Replacements in a nanobody against XisI

The target is the XisI protein from the Terrabacteria group: MVRIEEVKTEQYRQYVIDLVKRYVGYKPRYGEVELEAVMDHEHGHYEVITIGWENDERVHGCLLHIDLKDNKLWIQHDGTDAGIANLLVEMGVPKEDIVLGFQPLYKRPYTGFAVN

The starting nanobody and first template, numbered sequentially along the chain: DVQLVESGGGLVQAGGSLRVSCAASGRPSSLITMGWFRQAPGKEREFVAAINLFLDKPYYADSVKGRFTISRDSAKNTVYLQMNSLKPEDTAVYYCAASSRSLADLRTAASAYKYWGQGTQVTVSS

Predicted structure:
């Protein structure tokens, strides 16, 4: 039983890694802005960071941040138009294994995703 | 800021094949979901097929599975619907639709799509 959850957790890790790699391959059309992957496989932290310049203004921010935590995928930040939660569902992650971590706890029961 | 133009419709005999196309312009790189709906006279617009362009993953209505294939040409920002083994009940106006979002289970709902083409007529004679 624990072994089955470990297999699912590794599957979810691979889905997140694939998603992050797909986003890093995507280049913004304008400006001198890049996308950079930050992956901590040991602790389950996965981010895509925007880095660059808009004229003389420094651009540095988080495009997306997903944690693999307690055998679930926690979306801590979603700056994409596509909608990371729905992309994960379409990849094969059940809604009960996705937490919208950017929502306060009292709103989560109404999202259709896991509360925790 | 996205325009969709369908082409390739026409008249075909039952059992035949036809390929319809949808060309996207404007800001086509912003699109995540593209799909096809159809509307027969006196009927509601119904889902036919969709493709998640980010995942390159197709989805089909049960009524067309095994007969229709949705595909894309990213170089031309074009989505295709190959329709084989056509039946008279496939006669409809076929509409291309698109969204900048991943729709998941909402992919079958016409209201989930922001951009629409003008439609192309497909007629299957018995």
């Amino acid at each position: 039983m624990v072994r089955i959850e470990e297999v699912k957790t590794e599957q979810y890790r691979q889905y997140v890694i694939d998603l992050v790699k797909r986003y890093v391959g995507y280049k913004p059309r304008y400006g001198e802005v890049e996308l950079e992957a930050v992956m901590d496989h040991e602790h389950g932290h996965y981010e895509v960071i925007t880095i660059g310049w808009e004229n003389d203004e420094r651009v540095h921010g988080c495009l997306l941040h997903i944690d693999l935590k307690d055998n679930k995928l926690w979306i801590q930040h979603d700056g994409t138009d596509a909608g990371i939660a729905n992309l994960l569902v379409e990849m094969g992650v059940p809604k009960e294994d996705i937490v919208l971590g950017f929502q306060p706890l009292y709103k989560r029961p109404y999202t259709g995703f896991a509360v925790n | 800021d996205v325009q969709l133009v369908e082409s390739g419709g026409g008249l075909v005999q039952a059992g035949g094949s036809l390929r319809v196309s949808c060309a996207a312009s404007g800001r086509p790189s912003s699109l995540i979901t593209m799909g096809w709906f159809r509307q027969a006279p006196g009927k509601e617009r119904e889902f036919v097929a969709a493709i998640n362009l980010f995942l390159d993953k197709p989805y089909y209505a049960d009524s067309v599975k095994g007969r229709f294939t949705i595909s894309r040409d990213s170089a031309k920002n074009t989505v295709y619907l190959q329709m084989n083994s056509l039946k008279p009940e496939d006669t409809a106006v076929y509409y291309c639709a698109a969204s900048s979002r991943s729709l998941a289970d909402l992919r079958t709902a016409a209201s989930a799509y922001k951009y629409w083409g003008q439609g192309t007529q497909v007629t299957v004679s018995s």

Every structure and outcome here comes from computational prediction, with nothing measured in an assay.

1. Q: Binder Y59 in CDR2 hydrogen-bonds to target E90. In CDR3, R101 bonds to the backbone of target D81, and S102 bonds to target A82, N86 and E90 while resting against N86 and L87. What does Y59D+R101K+S102D do?
A: It is predicted to be strongly deleterious, and no reliable complex emerges. Two new carboxylates near acidic target E90 may be repelled by it.

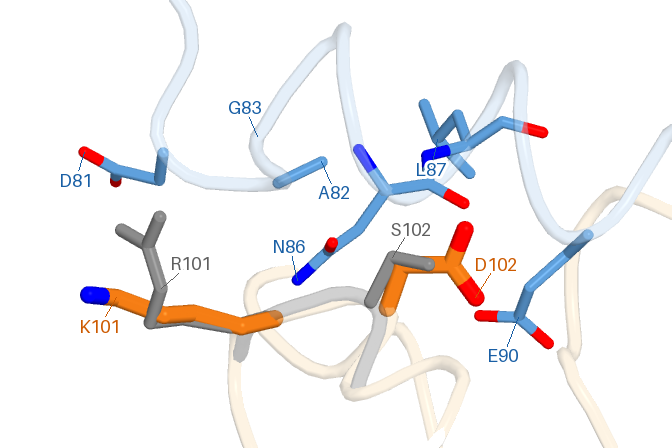
S102D and R101K near target D81, A82, N86 and E90, with old side chains gray, new ones orange and target residues blue. Each close-up shows one of several predicted models, with close polar atoms joined by dashes; the description keeps to bonds found in a majority of the models.

2. Q: Binder F54 in CDR2 lies against target R22, Y23 and L87, its backbone bonding to R22. A104 meets target N86 and V89 and bonds through its backbone to E90, while S99 has no lasting contact. How does F54L+S99V+A104G fare?
A: This mutant is predicted to be strongly deleterious, with its placement uncertain. Shrinking two side chains that contact the target plausibly costs nonpolar packing, though neither replacement is tested alone.

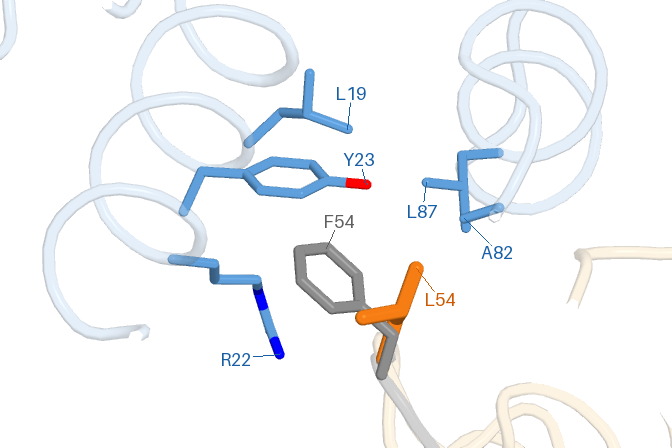
F54L beside target R22, Y23 and L87.

3. Q: Binder I32 in CDR1 touches target A82, F54 covers target R22, Y23 and L87, L55 contacts target L87, E90 and M91, and K57 bonds to the target's E90 backbone. What follows from I32L+F54L+L55F+K57N?
A: A large deleterious effect is predicted, without a dependable pose. Moving the aromatic ring from position 54 to 55 preserves hydrophobicity but may spoil the fit against the target's helices.

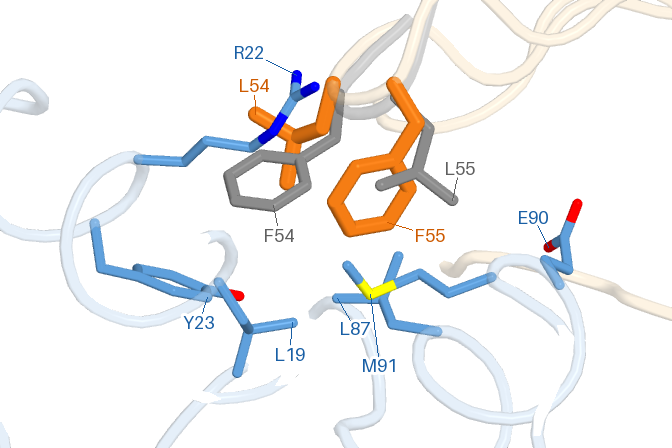
F54L and L55F with target R22, Y23, L87 and M91.

4. Q: Binder L55 rests on target L87, E90 and M91, S102 bonds to target A82, N86 and E90, and A104 sits against target N86 and V89. What is the effect of L55M+S102I+A104N?
A: The combination is predicted to be highly deleterious and cannot be docked with confidence. Isoleucine lacks serine's hydroxyl, and both CDR3 replacements add bulk where the loop probably has little room.

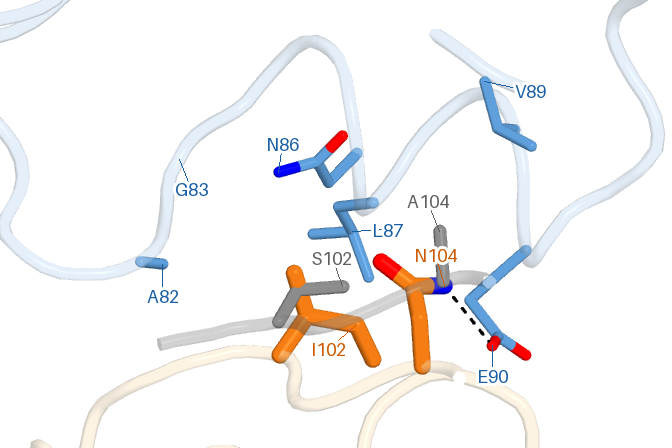
S102I and A104N near target N86, L87, V89 and E90.

5. Q: Binder K57 bonds to the backbone of target E90, S100 grazes target D81 and A82, and R101 bonds to the D81 backbone. What happens with K57I+S100T+R101K?
A: The mutant is predicted to be beneficial and becomes the template. I57 only brushes target E90, T100 still grazes D81 and A82, and K101 keeps the bond to D81. Binder S102 gains hydrogen bonds to the backbone of target N86 and L87, so the loop may sit more snugly, although no single replacement can be credited.

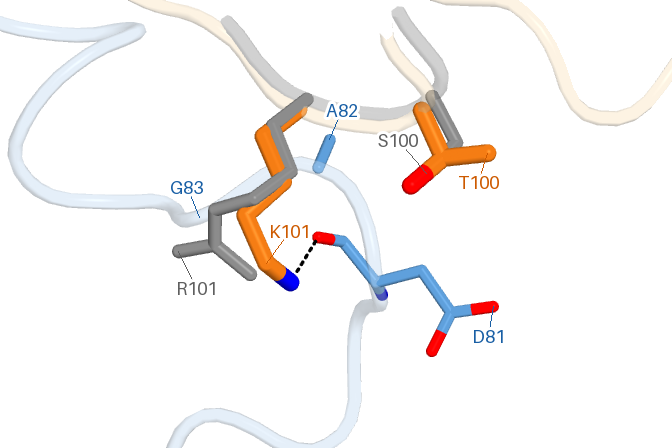
R101K and S100T beside target D81, A82 and G83.

6. Q: Binder S29 in CDR1, and S99 and L106 in CDR3, have no stable contact with the target. What does S29D+S99T+L106R do?
A: It is predicted to be beneficial, and all three replacements carry forward. None of the new residues engages the target steadily, so the contacts do not explain the gain.

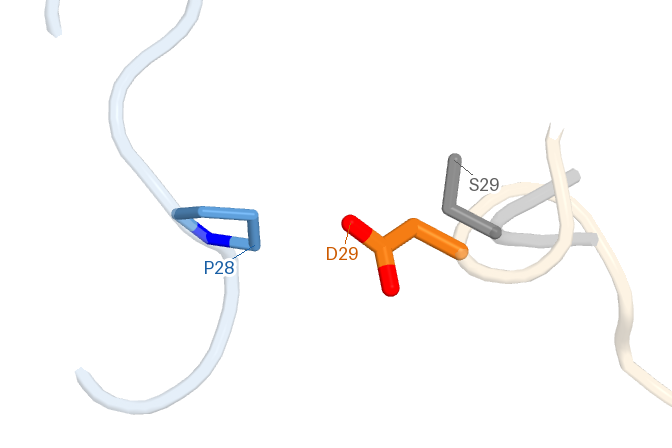
S29D with target P28.

7. Q: Binder N52 in CDR2 hydrogen-bonds to target E90, and F54 now touches target L19 as well as R22, Y23 and L87. S102 bonds to target A82, N86, L87 and E90, and A104 meets N86, V89 and E90. How does N52L+F54T+S102A+A104G compare?
A: The prediction is strongly deleterious, with no trustworthy arrangement of the two proteins. Removing two polar partners of target E90 along with the aromatic ring probably weakens both hydrogen bonding and packing.

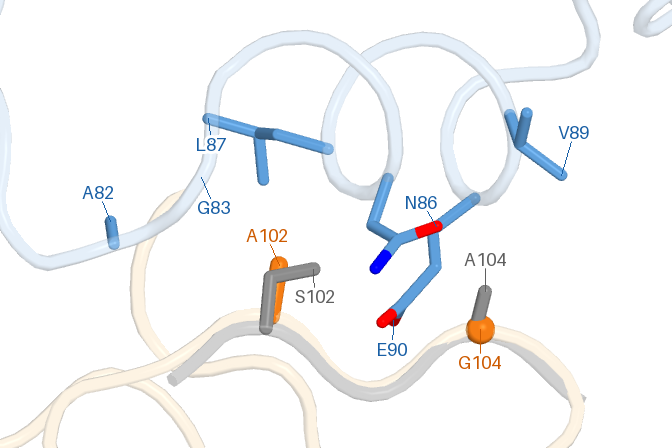
S102A and A104G near target A82, N86, V89 and E90.

8. Q: Binder Y59, S102 and the backbone of L103 all hydrogen-bond to target E90, and S102 also lies against target N86 and L87. What results from Y59R+S102R+L103N?
A: These replacements are predicted to be severely deleterious, leaving the binding mode unresolved. Arginine could complement a glutamate in charge, but it is probably too large for the space serine occupies.

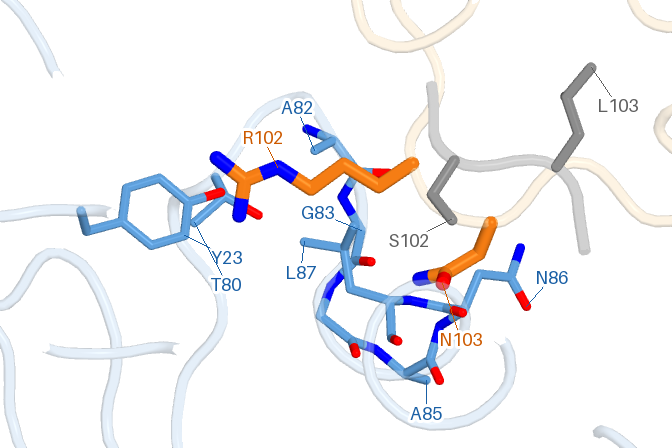
S102R and L103N among target A82, G83, N86 and L87.

9. Q: In CDR3, binder A104 contacts target N86, V89 and E90, R107 forms a salt bridge with E90, and A110 makes no regular contact. What does A104G+R107Y+A110G do?
A: This mutant is predicted to be deleterious. G104 retains the backbone bond to target E90 but loses the packing, neither Y107 nor G110 holds a contact, and binder F54 leaves target L19. Two added glycines may make the loop too flexible, but the cause is not isolated.

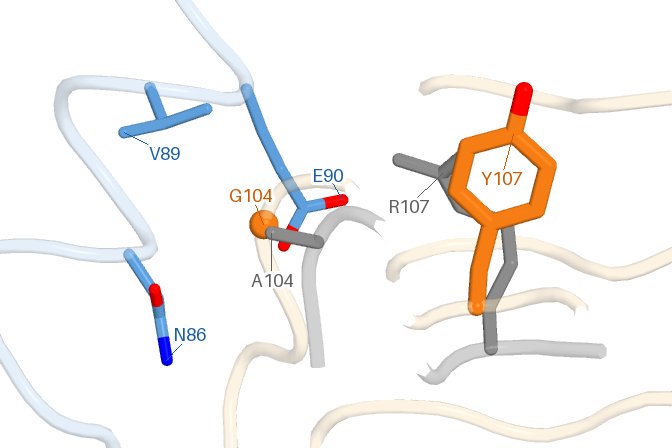
A104G and R107Y with target N86, V89 and E90.

10. Q: Binder N52 and Y59 hydrogen-bond to target E90, as does S102, which also bonds to target A82, N86 and L87. What is expected of N52G+Y59N+S102R?
A: A strongly deleterious result is predicted, and no convincing complex forms. Glycine has no side chain to offer target E90, asparagine has less reach than tyrosine, and arginine may again crowd position 102.

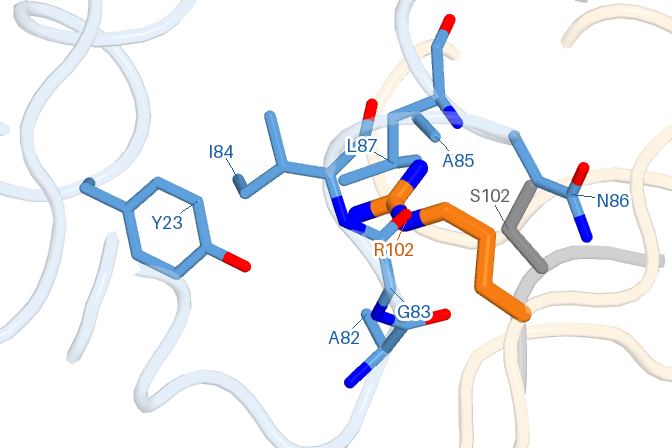
S102R near target Y23, A82, N86 and L87.

11. Q: Binder D29 has no consistent contact, F54 lies against target L19, R22, Y23 and L87, and T100 skims target D81 and A82. How does D29N+F54P+T100P fare?
A: It is predicted to be strongly deleterious. P54 contacts target Y26 in place of the former patch, N29 brushes target Y26 and K27, and P100 still skims D81 and A82. Binder L31 and L53 also reach Y26, while L55 trades packing on target R22 and E90 for a backbone bond to R22, and S102 loses its bond to the N86 backbone. The new contacts apparently cannot make up for the ring's lost packing.

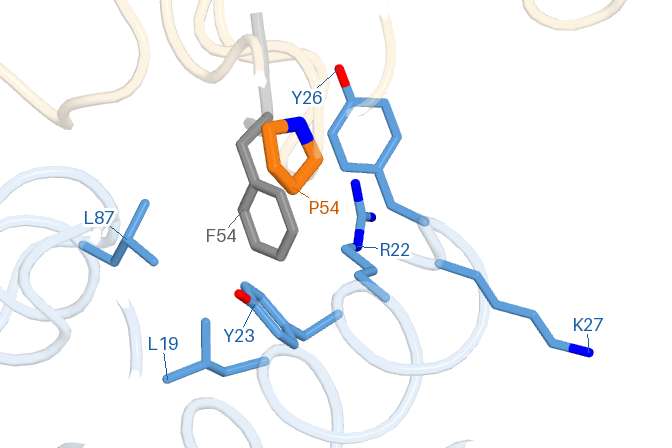
F54P with target L19, R22, Y23, Y26 and L87.

12. Q: Binder Y59 bonds to target E90, K101 to the backbone of target D81, and S102 to target A82, N86, L87 and E90. What does Y59R+K101L+S102T do?
A: The set is predicted to be highly deleterious, with no reliable pose. Threonine keeps a hydroxyl, but its extra methyl may not fit. Losing the tyrosine, or the positive charge beside target D81, could equally be responsible.

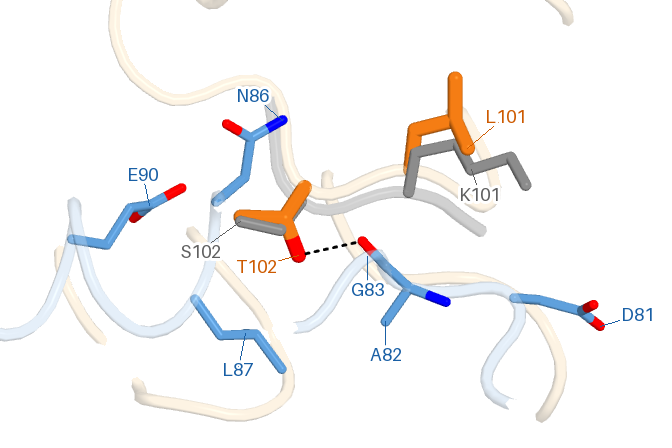
S102T and K101L near target D81, N86, L87 and E90.

13. Q: Binder F54 contacts target L19, R22, Y23 and L87, and L55 contacts target R22, L87, E90 and M91. D29 has no steady partner, and T100 grazes target D81 and A82. What follows from D29N+F54L+L55I+T100Q?
A: A deleterious effect is predicted. L54 keeps most of the patch but swaps target L19 for Y26, and I55 retains only E90 and M91. N29 meets target P28, binder L31 bonds to target Y26, and Q100 remains marginal. The reshaped CDR2 pair probably covers the helices less well.

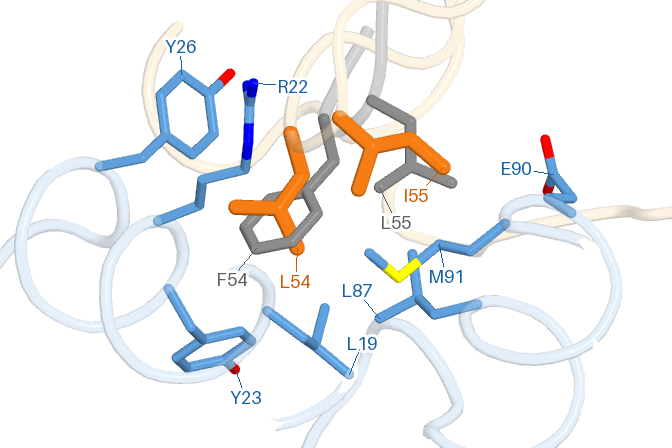
F54L and L55I against target R22, Y23, Y26, L87 and M91.

14. Q: Binder A104 touches target N86, V89 and E90, and R107 pairs with E90 in a salt bridge. A109 and A112, also in CDR3, have no lasting contact. What does A104G+R107Y+A109E+A112L do?
A: The mutant is predicted to be beneficial and becomes the template. G104 only grazes its former partners, and Y107, E109 and L112 hold no contacts. Binder F54 loses target L19, and L55 loses its packing on target E90, so these contact changes do not explain the gain. Mutant 9 shares A104G+R107Y, which suggests that the difference lies in adding A109E+A112L or keeping A110.

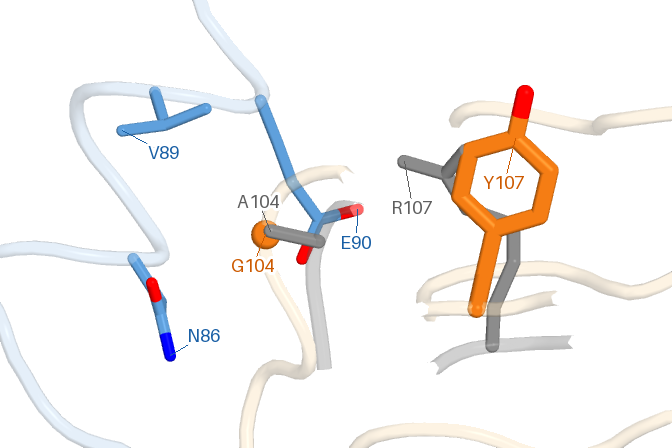
A104G and R107Y beside target N86, V89 and E90.

15. Q: Binder L55 rests against target R22, L87 and M91, Y59 both touches and bonds to target E90, and L103 brushes target N86 and E90. What happens with L55Q+Y59W+L103Y?
A: It is predicted to be strongly deleterious, and the nanobody cannot be placed confidently. Glutamine brings a polar group to a largely hydrophobic patch, and tryptophan lacks tyrosine's hydroxyl, either of which may contribute.

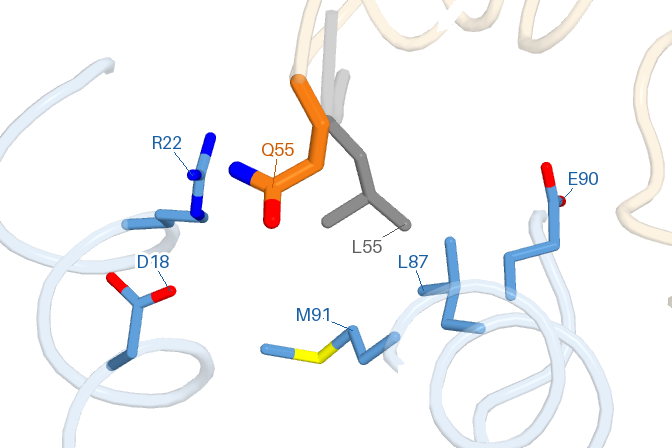
L55Q near target R22, L87, E90 and M91.

The best design is mutant 14, which also carries the replacements of mutants 5 and 6 and is predicted to be far better than the start, with a confidently modelled interface: DVQLVESGGGLVQAGGSLRVSCAASGRPDSLITMGWFRQAPGKEREFVAAINLFLDIPYYADSVKGRFTISRDSAKNTVYLQMNSLKPEDTAVYYCAATTKSLGDRYTEASLYKYWGQGTQVTVSS

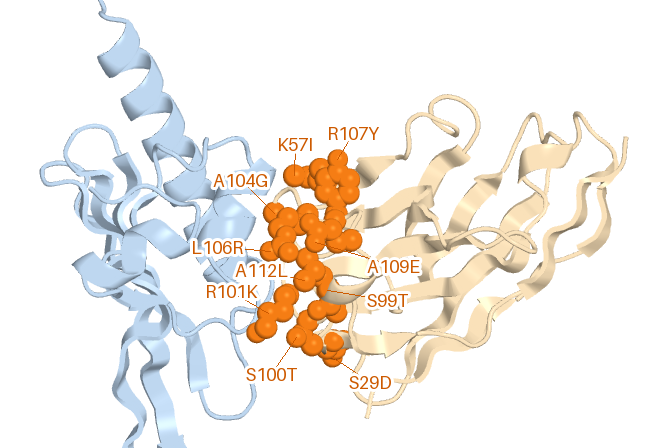
The final complex, with the target pale blue, the binder pale orange and side chains that differ from the start as orange spheres.

For this target, the predictions favor a small polar residue at binder position 102, where serine fits against target A82, N86 and L87. They favor hydrogen-bond donors around target E90, supplied by binder N52, Y59 and S102. The helical surface of target R22, Y23, L87 and M91 suits an aromatic ring at binder position 54 and leucine at 55. At the edges of the final interface, binder I32 touches target A82, T100 hydrogen-bonds to target D81, K101 forms a salt bridge with D81, and D105 forms another with target K95.

The predictions disfavor bulk or negative charge at binder position 102, removal of the ring at 54, and replacement of N52, L55 or Y59, although these were only tested alongside other replacements. The binder's K57 hydrogen bond, A104 packing and R107 salt bridge appear dispensable in the right combination, and loop positions with little or no target contact are worth varying.